The target is a bacterial antitoxin of the YwqK family, or possibly a single domain of that protein. The binding site lies mostly on its beta strands, with contributions from nearby loops, and mixes aromatic and aliphatic side chains with charged ones.

Target sequence: MIRTIIKAMALIAICISSDQEIFFINHLVEKNGAYFRPITNEPVIGEVYRYFGHDRSNHSEFVGIIDHKGKNGTWTRWWENGNKKSKGSYVNSVRHGFWTEWKKDGNKYAEMLYKNGKIIQLKNCEKENCDEIMEQ

The starting design is a 64-residue minibinder: MTMEELVAEVIRLQEEEGLSRDEAIRAVAEEYGLKPIDPDDDDELPSMADFQLNLALTKAEAAQ

Folding the sequences together gives this model.
Amino acid sequence: MIRTIIKAMALIAICISSDQEIFFINHLVEKNGAYFRPITNEPVIGEVYRYFGHDRSNHSEFVGIIDHKGKNGTWTRWWENGNKKSKGSYVNSVRHGFWTEWKKDGNKYAEMLYKNGKIIQLKNCEKENCDEIMEQ
Amino acid sequence: MTMEELVAEVIRLQEEEGLSRDEAIRAVAEEYGLKPIDPDDDDELPSMADFQLNLALTKAEAAQ
């Protein structure tokens, strides 16, 4: 029984470690939309988070996933003050689908629909009312 | 300048100067002063002009 449990735990650990590593964008170098470790310059593959202040365990937010084909899935960028900066999806490092950009004060700046990295619809929130959610 | 003239310059920068689509959009938006960068904002917020030129370029490409 103990040997079986240990084998199961080892297999789970191997699957977890072989799928993704966890990184904090606070310490990564960004070049042309790609991320690199600061000292080794190794490209990043894994889950990316951002922390605020000095305590990673209490104040972090998910940013996105980088796999072997690049940025994929929902990505969220954050201002230093903890407000959202941008949110949308990537397909192989190319923006696709609905994207929102926010100003530092928390108000929406733009809403866009991307197709294969090209904007096909744009709403300028500085000229139009984008406040579909007025939570104050 | 008209949006058509701005789009033509974006195309020129790509073809003649070798800029990527996004690089050319940003260069035209900055060069023609459609909206100055806010000096009180330390982070890189894409300008609205970049988004507007991207959309206009998409429409021009689709009209072919």
């Amino acid at each position: 029984m103990i040997r079986t449990i240990i084998k199961a735990m080892a297999l789970i650990a191997i699957c977890i470690s072989s799928d993704q590593e966890i990184f904090f964008i606070n310490h990564l170098v960004e070049k042309n939309g790609a991320y690199f470790r600061p000292i080794t310059n190794e490209p990043v593959i894994g889950e990316v988070y951002r922390y605020f202040g000095h305590d990673r365990s209490n104040h972090s937010e998910f940013v996105g996933i980088i796999d072997h084909k690049g940025k994929n899935g929902t990505w969220t960028r954050w201002w230093e003050n903890g407000n959202k900066k941008s949110k949308g999806s990537y397909v192989n490092s190319v923006r696709h689908g609905f994207w929102t950009e926010w100003k530092k004060d928390g108000n929406k700046y733009a809403e866009m629909l991307y197709k294969n990295g090209k904007i096909i619809q744009l709403k300028n929130c500085e000229k139009e009312n984008c406040d579909e959610i007025m939570e104050q | 300048m008209t949006m058509e003239e701005l789009v033509a310059e974006v195309i020129r920068l790509q073809e003649e100067e070798g800029l990527s689509r996004d690089e050319a959009i940003r260069a035209v938006a900055e060069e023609y002063g459609l909206k100055p960068i806010d000096p009180d904002d330390d982070d890189e917020l894409p300008s609205m002009a970049d988004f507007q030129l991207n959309l206009a370029l998409t429409k021009a490409e689709a009209a072919q």

This binder meets the target mainly through its third helix and the loop leading into it. All structures here are predictions, and every verdict on binding comes from scoring their interfaces, with nothing measured at the bench. Each round mutates the parent, meaning the best design so far, and is compared with it. Mutations always refer to the binder.

## Round 1: M48I and L55A

What happens when two hydrophobic residues of the third helix are changed together? Binder Met48 lies against target Tyr109, Leu122 and Asn124, and its backbone hydrogen-bonds to Tyr109. Binder Leu55 covers target Ile119 and Ile120.

The modelled interface deteriorates sharply, and the parent stays. The variant has no reliable placement on the target. Isoleucine branches close to the backbone and lacks methionine's reach, while alanine removes most of a hydrophobic contact, so either could be responsible.

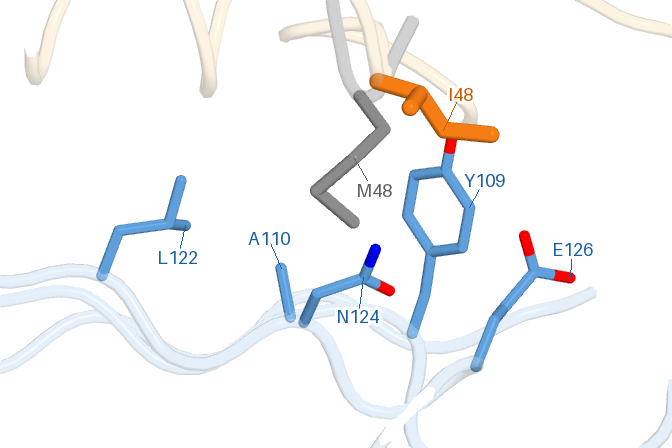
M48I, with the variant laid onto the parent's pose near target Tyr109, Leu122 and Asn124; in the close-ups the old side chain is gray, the new one orange and the target's residues blue. Only one of the repeated predictions is pictured each time, with dashes for its possible hydrogen bonds; the text counts only contacts that most of the models share.

## Round 2: R21G and L55Y

How does the binder fare with one side chain removed and another enlarged? Arg21, in the second helix, rests against target Lys118 despite their shared positive charge. Leu55 sits over target Ile119 and Ile120.

This pair underperforms in silico and is dropped. The prediction settles on no dependable arrangement. Glycine may loosen the helix and gives up the contact with Lys118, while tyrosine may be too bulky for the isoleucine surface, but the two effects cannot be separated.

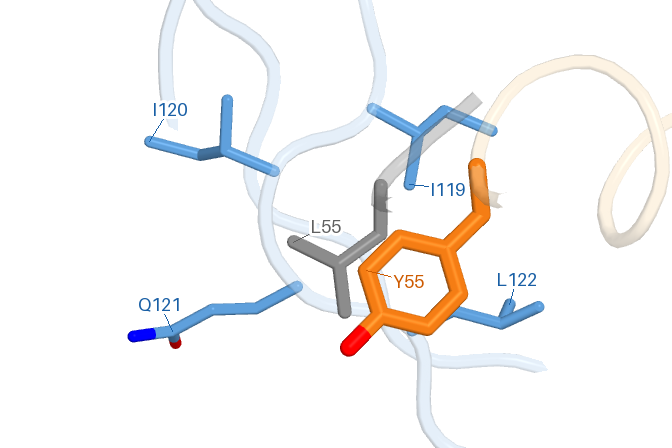
L55Y beside target Ile119, Ile120, Gln121 and Leu122.

## Round 3: R21H

What does R21H do on its own? It replaces the binder's arginine, which touches the like-charged target Lys118, with a shorter and mostly neutral ring.

The mutation is expected to hurt binding, so Arg21 remains. Once more the binder's position is uncertain. Easing the apparent repulsion brings no benefit, which suggests that arginine's long chain offers useful contact or supports the binder's own fold. That reading also fits the glycine variant of round 2.

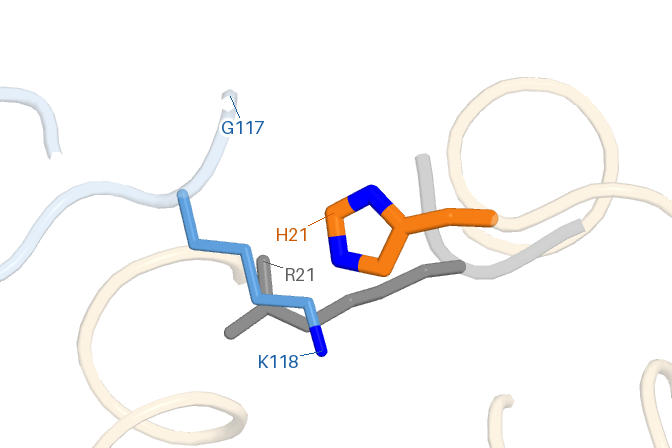
R21H near target Gly117 and Lys118.

## Round 4: F51A and T58P

What follows from alanine and proline substitutions in the third helix? Binder Phe51 nestles among target Glu101, Tyr109, Ala110, Met112, Ile119 and Leu122. Binder Thr58 touches target Ile119 and Ile120 and hydrogen-bonds to the Ile119 backbone.

By the score the variant is far inferior, and it is discarded. No convincing complex emerges. Alanine would leave a largely hydrophobic patch uncovered, and proline both lacks threonine's hydroxyl and tends to break helices. Either or both could account for the loss.

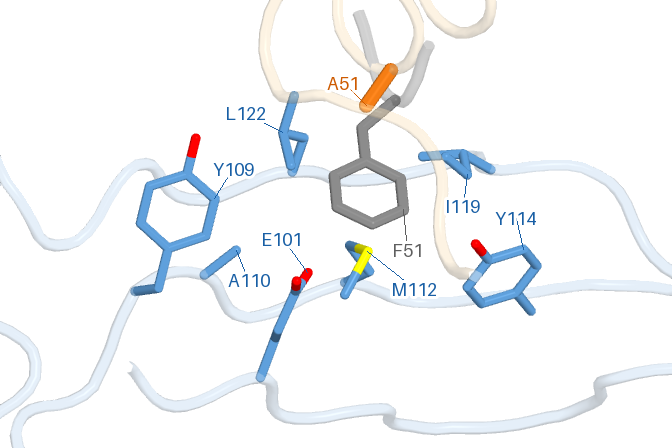
F51A among target Glu101, Tyr109, Met112, Ile119 and Leu122.

## Round 5: M48H

Can histidine stand in for binder Met48? The methionine reaches across target Tyr109, Leu122 and Asn124, with a backbone hydrogen bond to the tyrosine.

M48H underperforms badly in silico, leaving the parent in place and yielding no trustworthy bound structure. Because this is a lone mutation, it shows that position 48 is itself sensitive. Histidine could in principle make the same backbone bond, so the likelier problem is that a rigid, polar ring cannot follow the surface as a flexible, nonpolar chain does.

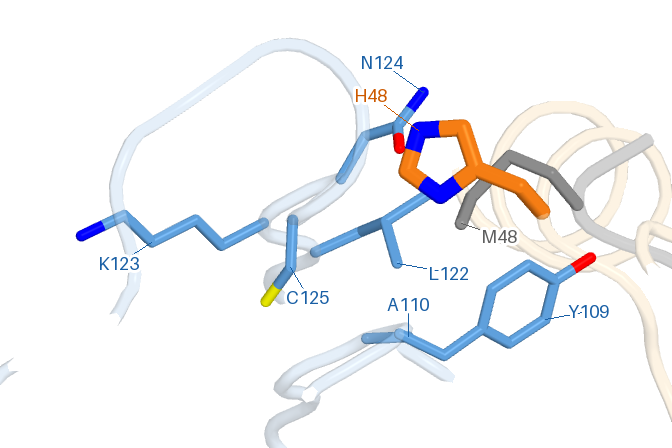
M48H, with the variant laid onto the parent's pose near target Tyr109, Leu122 and Asn124.

## Round 6: D22N and P39S

Do residues outside the contact surface matter? Binder Asp22 is in the second helix and Pro39 is in the loop before the third, and neither touches the target consistently.

The modelled interface improves greatly, and this variant becomes the parent. Asn22 still makes no regular contact, Ser39 only grazes target Lys85, and binder Phe51 loses touch with target Ala110. These contacts do not explain the gain. Removing a proline may let the loop settle differently, and removing a charge may affect the fold, but neither mutation can be credited alone.

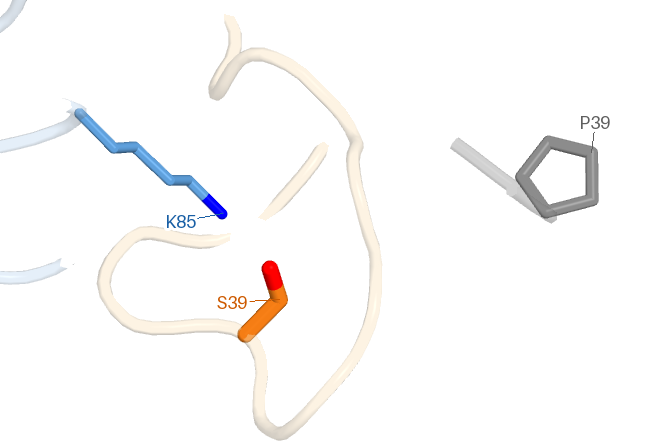
P39S near target Lys85, with the old binder laid onto the new pose.

## Round 7: M48A and E61Q

What is the effect of trimming one residue and neutralizing another? Binder Met48 contacts target Tyr109, Leu122 and Asn124. Binder Glu61, near the end of the third helix, forms a salt bridge with target Lys118.

The combination is expected to hurt considerably and is not kept. The binder cannot be placed with confidence. Alanine is probably too small for the space methionine fills, in keeping with the earlier changes at position 48, although glutamine's inability to form the salt bridge may also contribute.

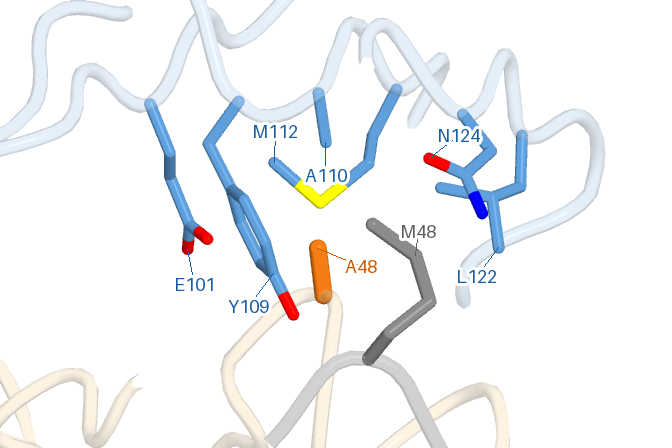
M48A facing target Tyr109, Leu122 and Asn124.

## Round 8: D43E and E44Q

How do conservative changes in the acidic loop play out? In the parent, binder Asp43 lies against the like-charged target Glu80 and hydrogen-bonds to its backbone. The backbone of binder Glu44 hydrogen-bonds to target Lys85.

The variant is inferior by the score, so the parent stands. Glu43 keeps the Glu80 contacts and adds a salt bridge to target Lys104, and Phe51 regains target Ala110. Gln44, however, only brushes target Trp79 and Lys85, and its backbone bond is gone. That loss may outweigh the additions, though neither mutation is tested separately.

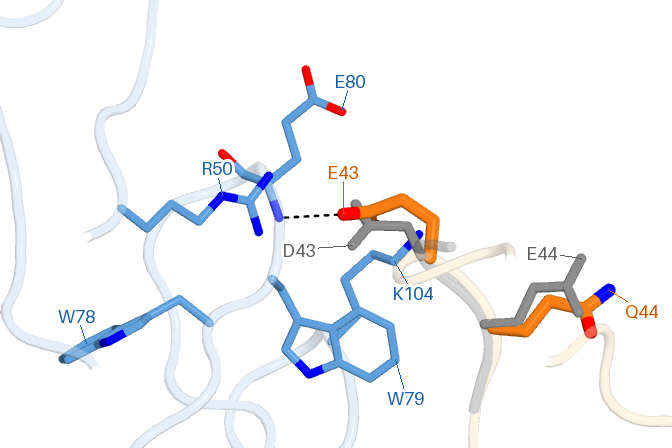
D43E and E44Q near target Trp79, Glu80 and Lys104.

## Round 9: I37P

What does a proline do early in the loop? Binder Ile37 makes only glancing contact with target Arg95 and Tyr114.

I37P outperforms the parent in silico and is carried forward, joining D22N and P39S. Pro37 sits against Arg95, and the neighboring binder Asp38 gains a salt bridge with target Arg77 and contact with target Tyr90. Binder Gln52 eases away from target Leu122. Proline restricts the backbone, so it plausibly holds this part of the loop in a shape that suits the target.

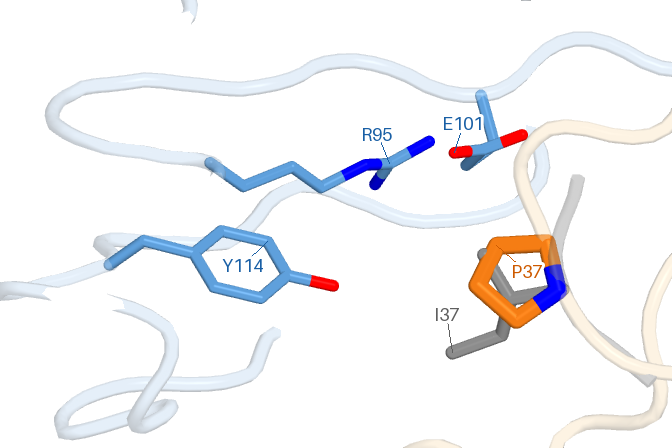
I37P near target Arg95, Glu101 and Tyr114.

## Round 10: L55M

Does it matter which aliphatic residue occupies position 55? In the current parent, binder Leu55 touches target Ile119, Ile120 and Leu122.

The score is essentially unchanged, and leucine is retained. Met55 keeps Ile119 and Leu122 while trading Ile120 for Gln121. A nonpolar chain of similar size seems able to cover this surface about equally well.

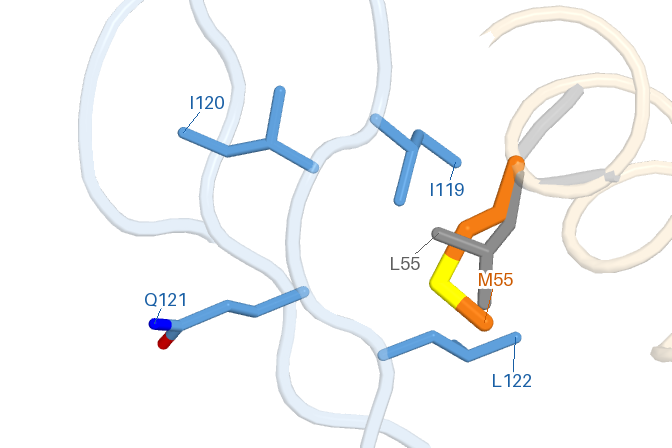
L55M beside target Ile119, Ile120, Gln121 and Leu122.

## Round 11: L45Y and L55M

What if L55M is paired with an aromatic residue in the loop? Binder Leu45 fits among target Trp79, Lys103 and Tyr109, while Leu55 covers target Ile119, Ile120 and Leu122.

The modelled interface deteriorates markedly, and the variant is set aside. Met55 keeps leucine's partners and adds Gln121, but Tyr45 leaves Lys103 and Tyr109, touching Trp79 and Lys85 instead. The binder shifts, and its Asp38 exchanges bonds to target Arg77 and Tyr90 for contact with Lys104. Since L55M alone is neutral, L45Y is the likely cause, perhaps because the ring does not fit leucine's niche.

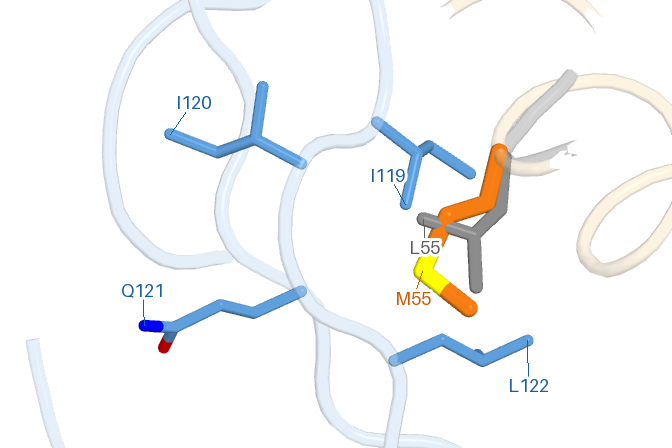
L55M, one of this round's two mutations, with target Ile119, Ile120, Gln121 and Leu122.

## Round 12: F51L

Does position 51 need an aromatic ring? The parent's Phe51 contacts target Glu101, Ala110, Met112, Ile119 and Leu122.

F51L performs about as well in silico, and the parent keeps its phenylalanine. Leu51 holds on to Met112, Ile119 and Leu122, while binder Pro46 picks up Glu101 and Gln52 returns to Leu122. In the loop, binder Asp38 loses target Arg77, and Asp42 replaces Ser39 as a backbone partner of target Lys85. Hydrophobic coverage appears to matter more at position 51 than aromaticity does.

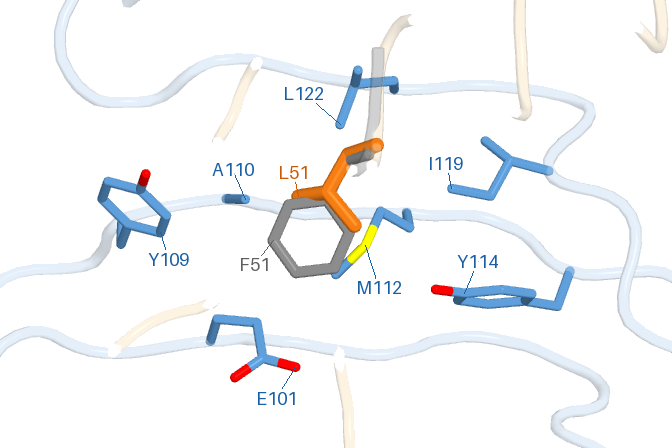
F51L facing target Met112, Ile119, Leu122 and their neighbors.

## Round 13: Q52A

How much does the side chain of binder Gln52 contribute? It sits in the third helix and just skims target Leu122 and Asn124.

Q52A is expected to make little difference and is not adopted. Ala52 still lightly touches Leu122, which suggests that the position is peripheral. Binder Asp38 loses its salt bridge to target Arg77 and its packing against Tyr90, and Ser39 loses its bond to target Lys85, all without an evident cost.

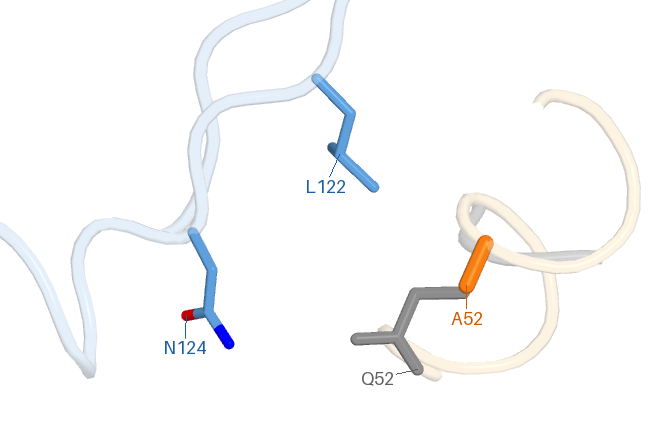
Q52A near target Leu122 and Asn124.

## Round 14: L45Y and F51M

How does L45Y behave alongside methionine at position 51? Binder Leu45 touches target Trp79, Lys103 and Tyr109, and Phe51 occupies the patch around target Met112, Ile119 and Leu122.

The pair scores as inferior to the parent, which is kept. Met51 covers much the same patch as phenylalanine. Tyr45 again abandons Lys103 and Tyr109, this time lying against target Trp79, Lys85 and Glu101 and hydrogen-bonding to the Trp102 backbone. The binder moves, and its Asp38 parts from target Arg77 and loses its hydrogen bond to Tyr90. The resemblance to round 11 points toward Tyr45, although F51M is not tested alone.

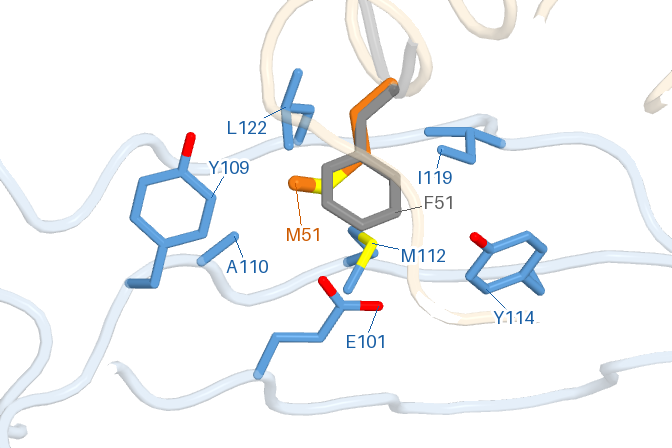
F51M among target Tyr109, Ala110, Met112, Ile119 and Leu122.

## Round 15: F51Y and Q52I

What comes of adding a hydroxyl at position 51 and a branched residue next door? Binder Phe51 lies between target Glu101 and the hydrophobic patch around Met112, while Gln52 has slight contact with target Leu122 and Asn124.

This variant underperforms by a wide margin in silico and goes no further. Tyr51 hydrogen-bonds to Glu101 and keeps most of its neighbors, Ile52 only grazes Leu122, and binder Asp38 loses target Arg77 and its packing against Tyr90. Similar Asp38 losses are harmless in round 13, so the contacts leave the drop largely unexplained. Burying a hydroxyl may be costly, or the beta-branched isoleucine may strain the helix.

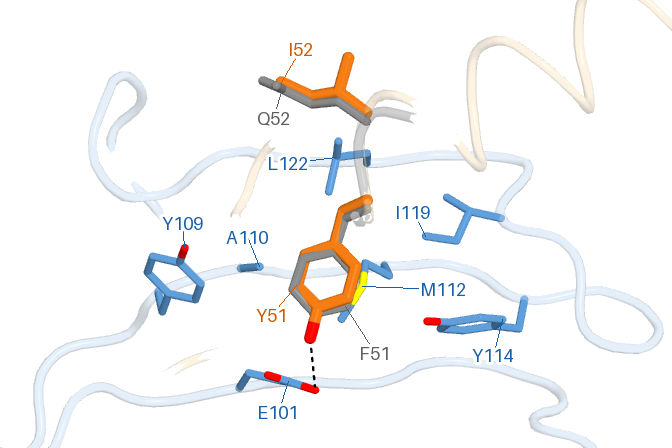
F51Y and Q52I with target Glu101, Met112, Ile119 and Leu122.

## Round 16: D38E

Does the length of the acidic side chain at position 38 matter? Binder Asp38 forms salt bridges with target Arg77 and Arg95 and hydrogen-bonds to Tyr90.

The modelled interface is on a par with the parent's, so aspartate stays. Glu38 retains only the Arg95 salt bridge. The loop's other contacts adjust, with binder Asp42 taking over from Ser39 at target Lys85 and Asp40 leaving target Ile25. This stretch seems to have several comparable ways of meeting the target's basic residues.

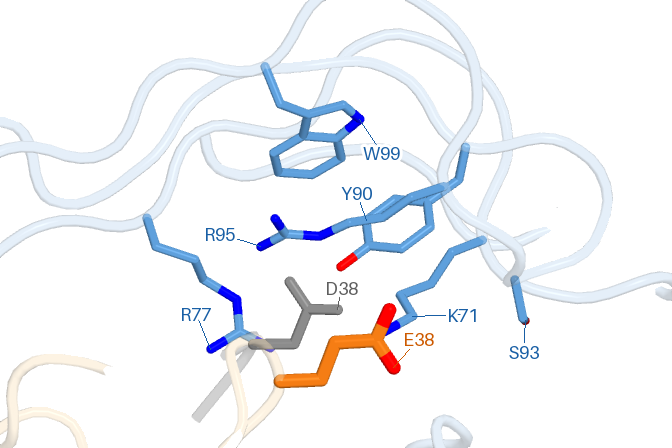
D38E near target Arg77, Tyr90 and Arg95.

## Round 17: S47Y

What happens with a large residue just before the third helix? Binder Ser47 makes only faint contact with target Tyr109.

S47Y is expected to hurt binding substantially, and the parent is unchanged. The prediction offers no reliable bound position. Serine often caps the start of a helix, and this one lies between Pro46 and Met48, whose backbones both bond to Tyr109. Tyrosine may remove that cap or crowd the junction.

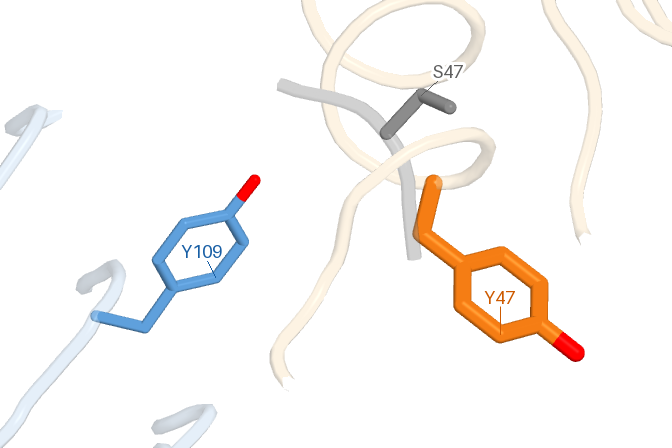
S47Y near target Tyr109, with the variant laid onto the parent's pose.

## Round 18: Q52D

How does a negative charge fare at position 52? The binder's glutamine lies at the edge of the interface, lightly touching target Leu122 and Asn124.

The score hardly moves, and Gln52 is kept. Asp52 brushes Leu122, and in the loop binder Asp43 comes near the like-charged target Glu80. Together with Q52A, this suggests that the glutamine side chain contributes little.

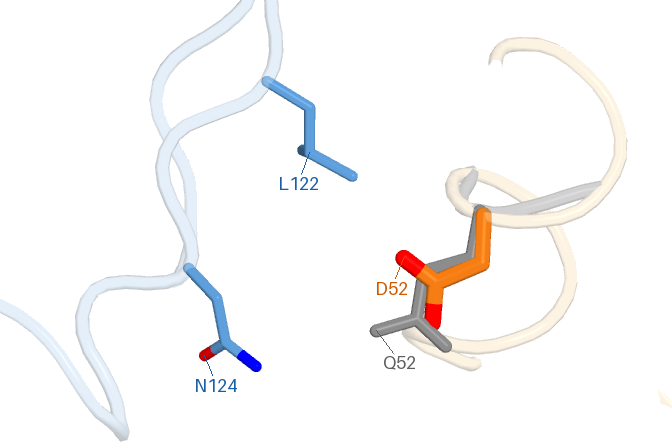
Q52D near target Leu122 and Asn124.

## Round 19: D40Y and T58E

What if an acid is removed from the loop and another added to the helix? Binder Asp40 forms a salt bridge with target Arg77, hydrogen-bonds to Tyr35, touches Ile25 and lies near the like-charged Glu30. Binder Thr58 rests on target Ile119 and hydrogen-bonds to its backbone.

The variant is much inferior by the score and is dropped. Tyr40 finds no lasting partner, and Glu58 gives up Ile119 for contact with Ile120 and a salt bridge to Lys118. Binder Asp42 now pairs with Arg77, which Asp38 releases. The new salt bridges apparently cannot replace the hydrogen bonds of the shorter side chains, though the blame cannot be assigned to one mutation.

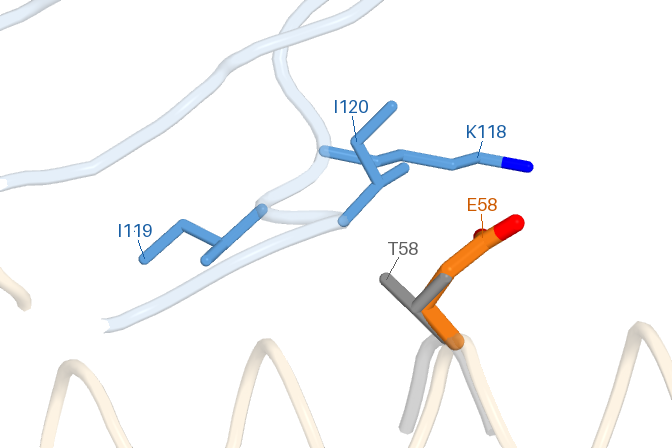
T58E beside target Lys118, Ile119 and Ile120.

## The resulting design

The best design overall is that of round 9, carrying D22N, I37P and P39S: MTMEELVAEVIRLQEEEGLSRNEAIRAVAEEYGLKPPDSDDDDELPSMADFQLNLALTKAEAAQ

It is far superior to the starting design by the score, and its interface is predicted with confidence.

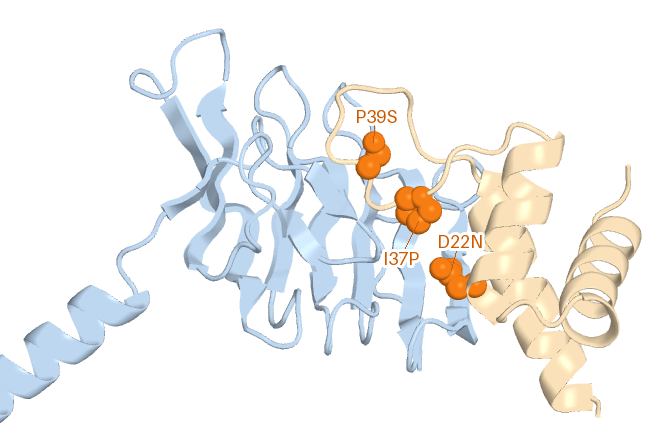
The whole final complex, with the target in pale blue, the binder in pale orange and the side chains that differ from the start as orange spheres.

## What this target wants from a binder

The predictions favor a helix that lays nonpolar side chains along the target's strands. Binder position 48, against target Tyr109 and Leu122, does best with methionine. Position 51 suits phenylalanine or leucine over target Met112, Ile119 and Leu122, and position 55 suits leucine or methionine. Binder Asn54 and Thr58 supply hydrogen bonds to the target backbone around Ile119, while Arg21 and Glu61 both meet target Lys118. Position 52 accepts alanine or aspartate.

In the loop, the predictions favor proline at 37, leucine at 45 beside target Trp79 and Tyr109, and serine at 47. Acidic residues at 38, 40 and 42 face target Arg95, Arg77 and Arg50, with either acid tolerated at 38. Ser39 and Asn22 are worth keeping as a pair, since their large predicted benefit cannot be divided between them.

The clearest things to avoid are histidine at 21 or 48 and tyrosine at 45 or 47. Alanine at 48, 51 or 55, isoleucine at 48 or 52, tyrosine at 40, 51 or 55, and proline or glutamate at 58 are suspect, though each appears only in combination. An added salt bridge or hydrogen bond does not guarantee a better prediction. The computed gains here come from mutations that leave the third helix intact, and both include a change in the loop that precedes it.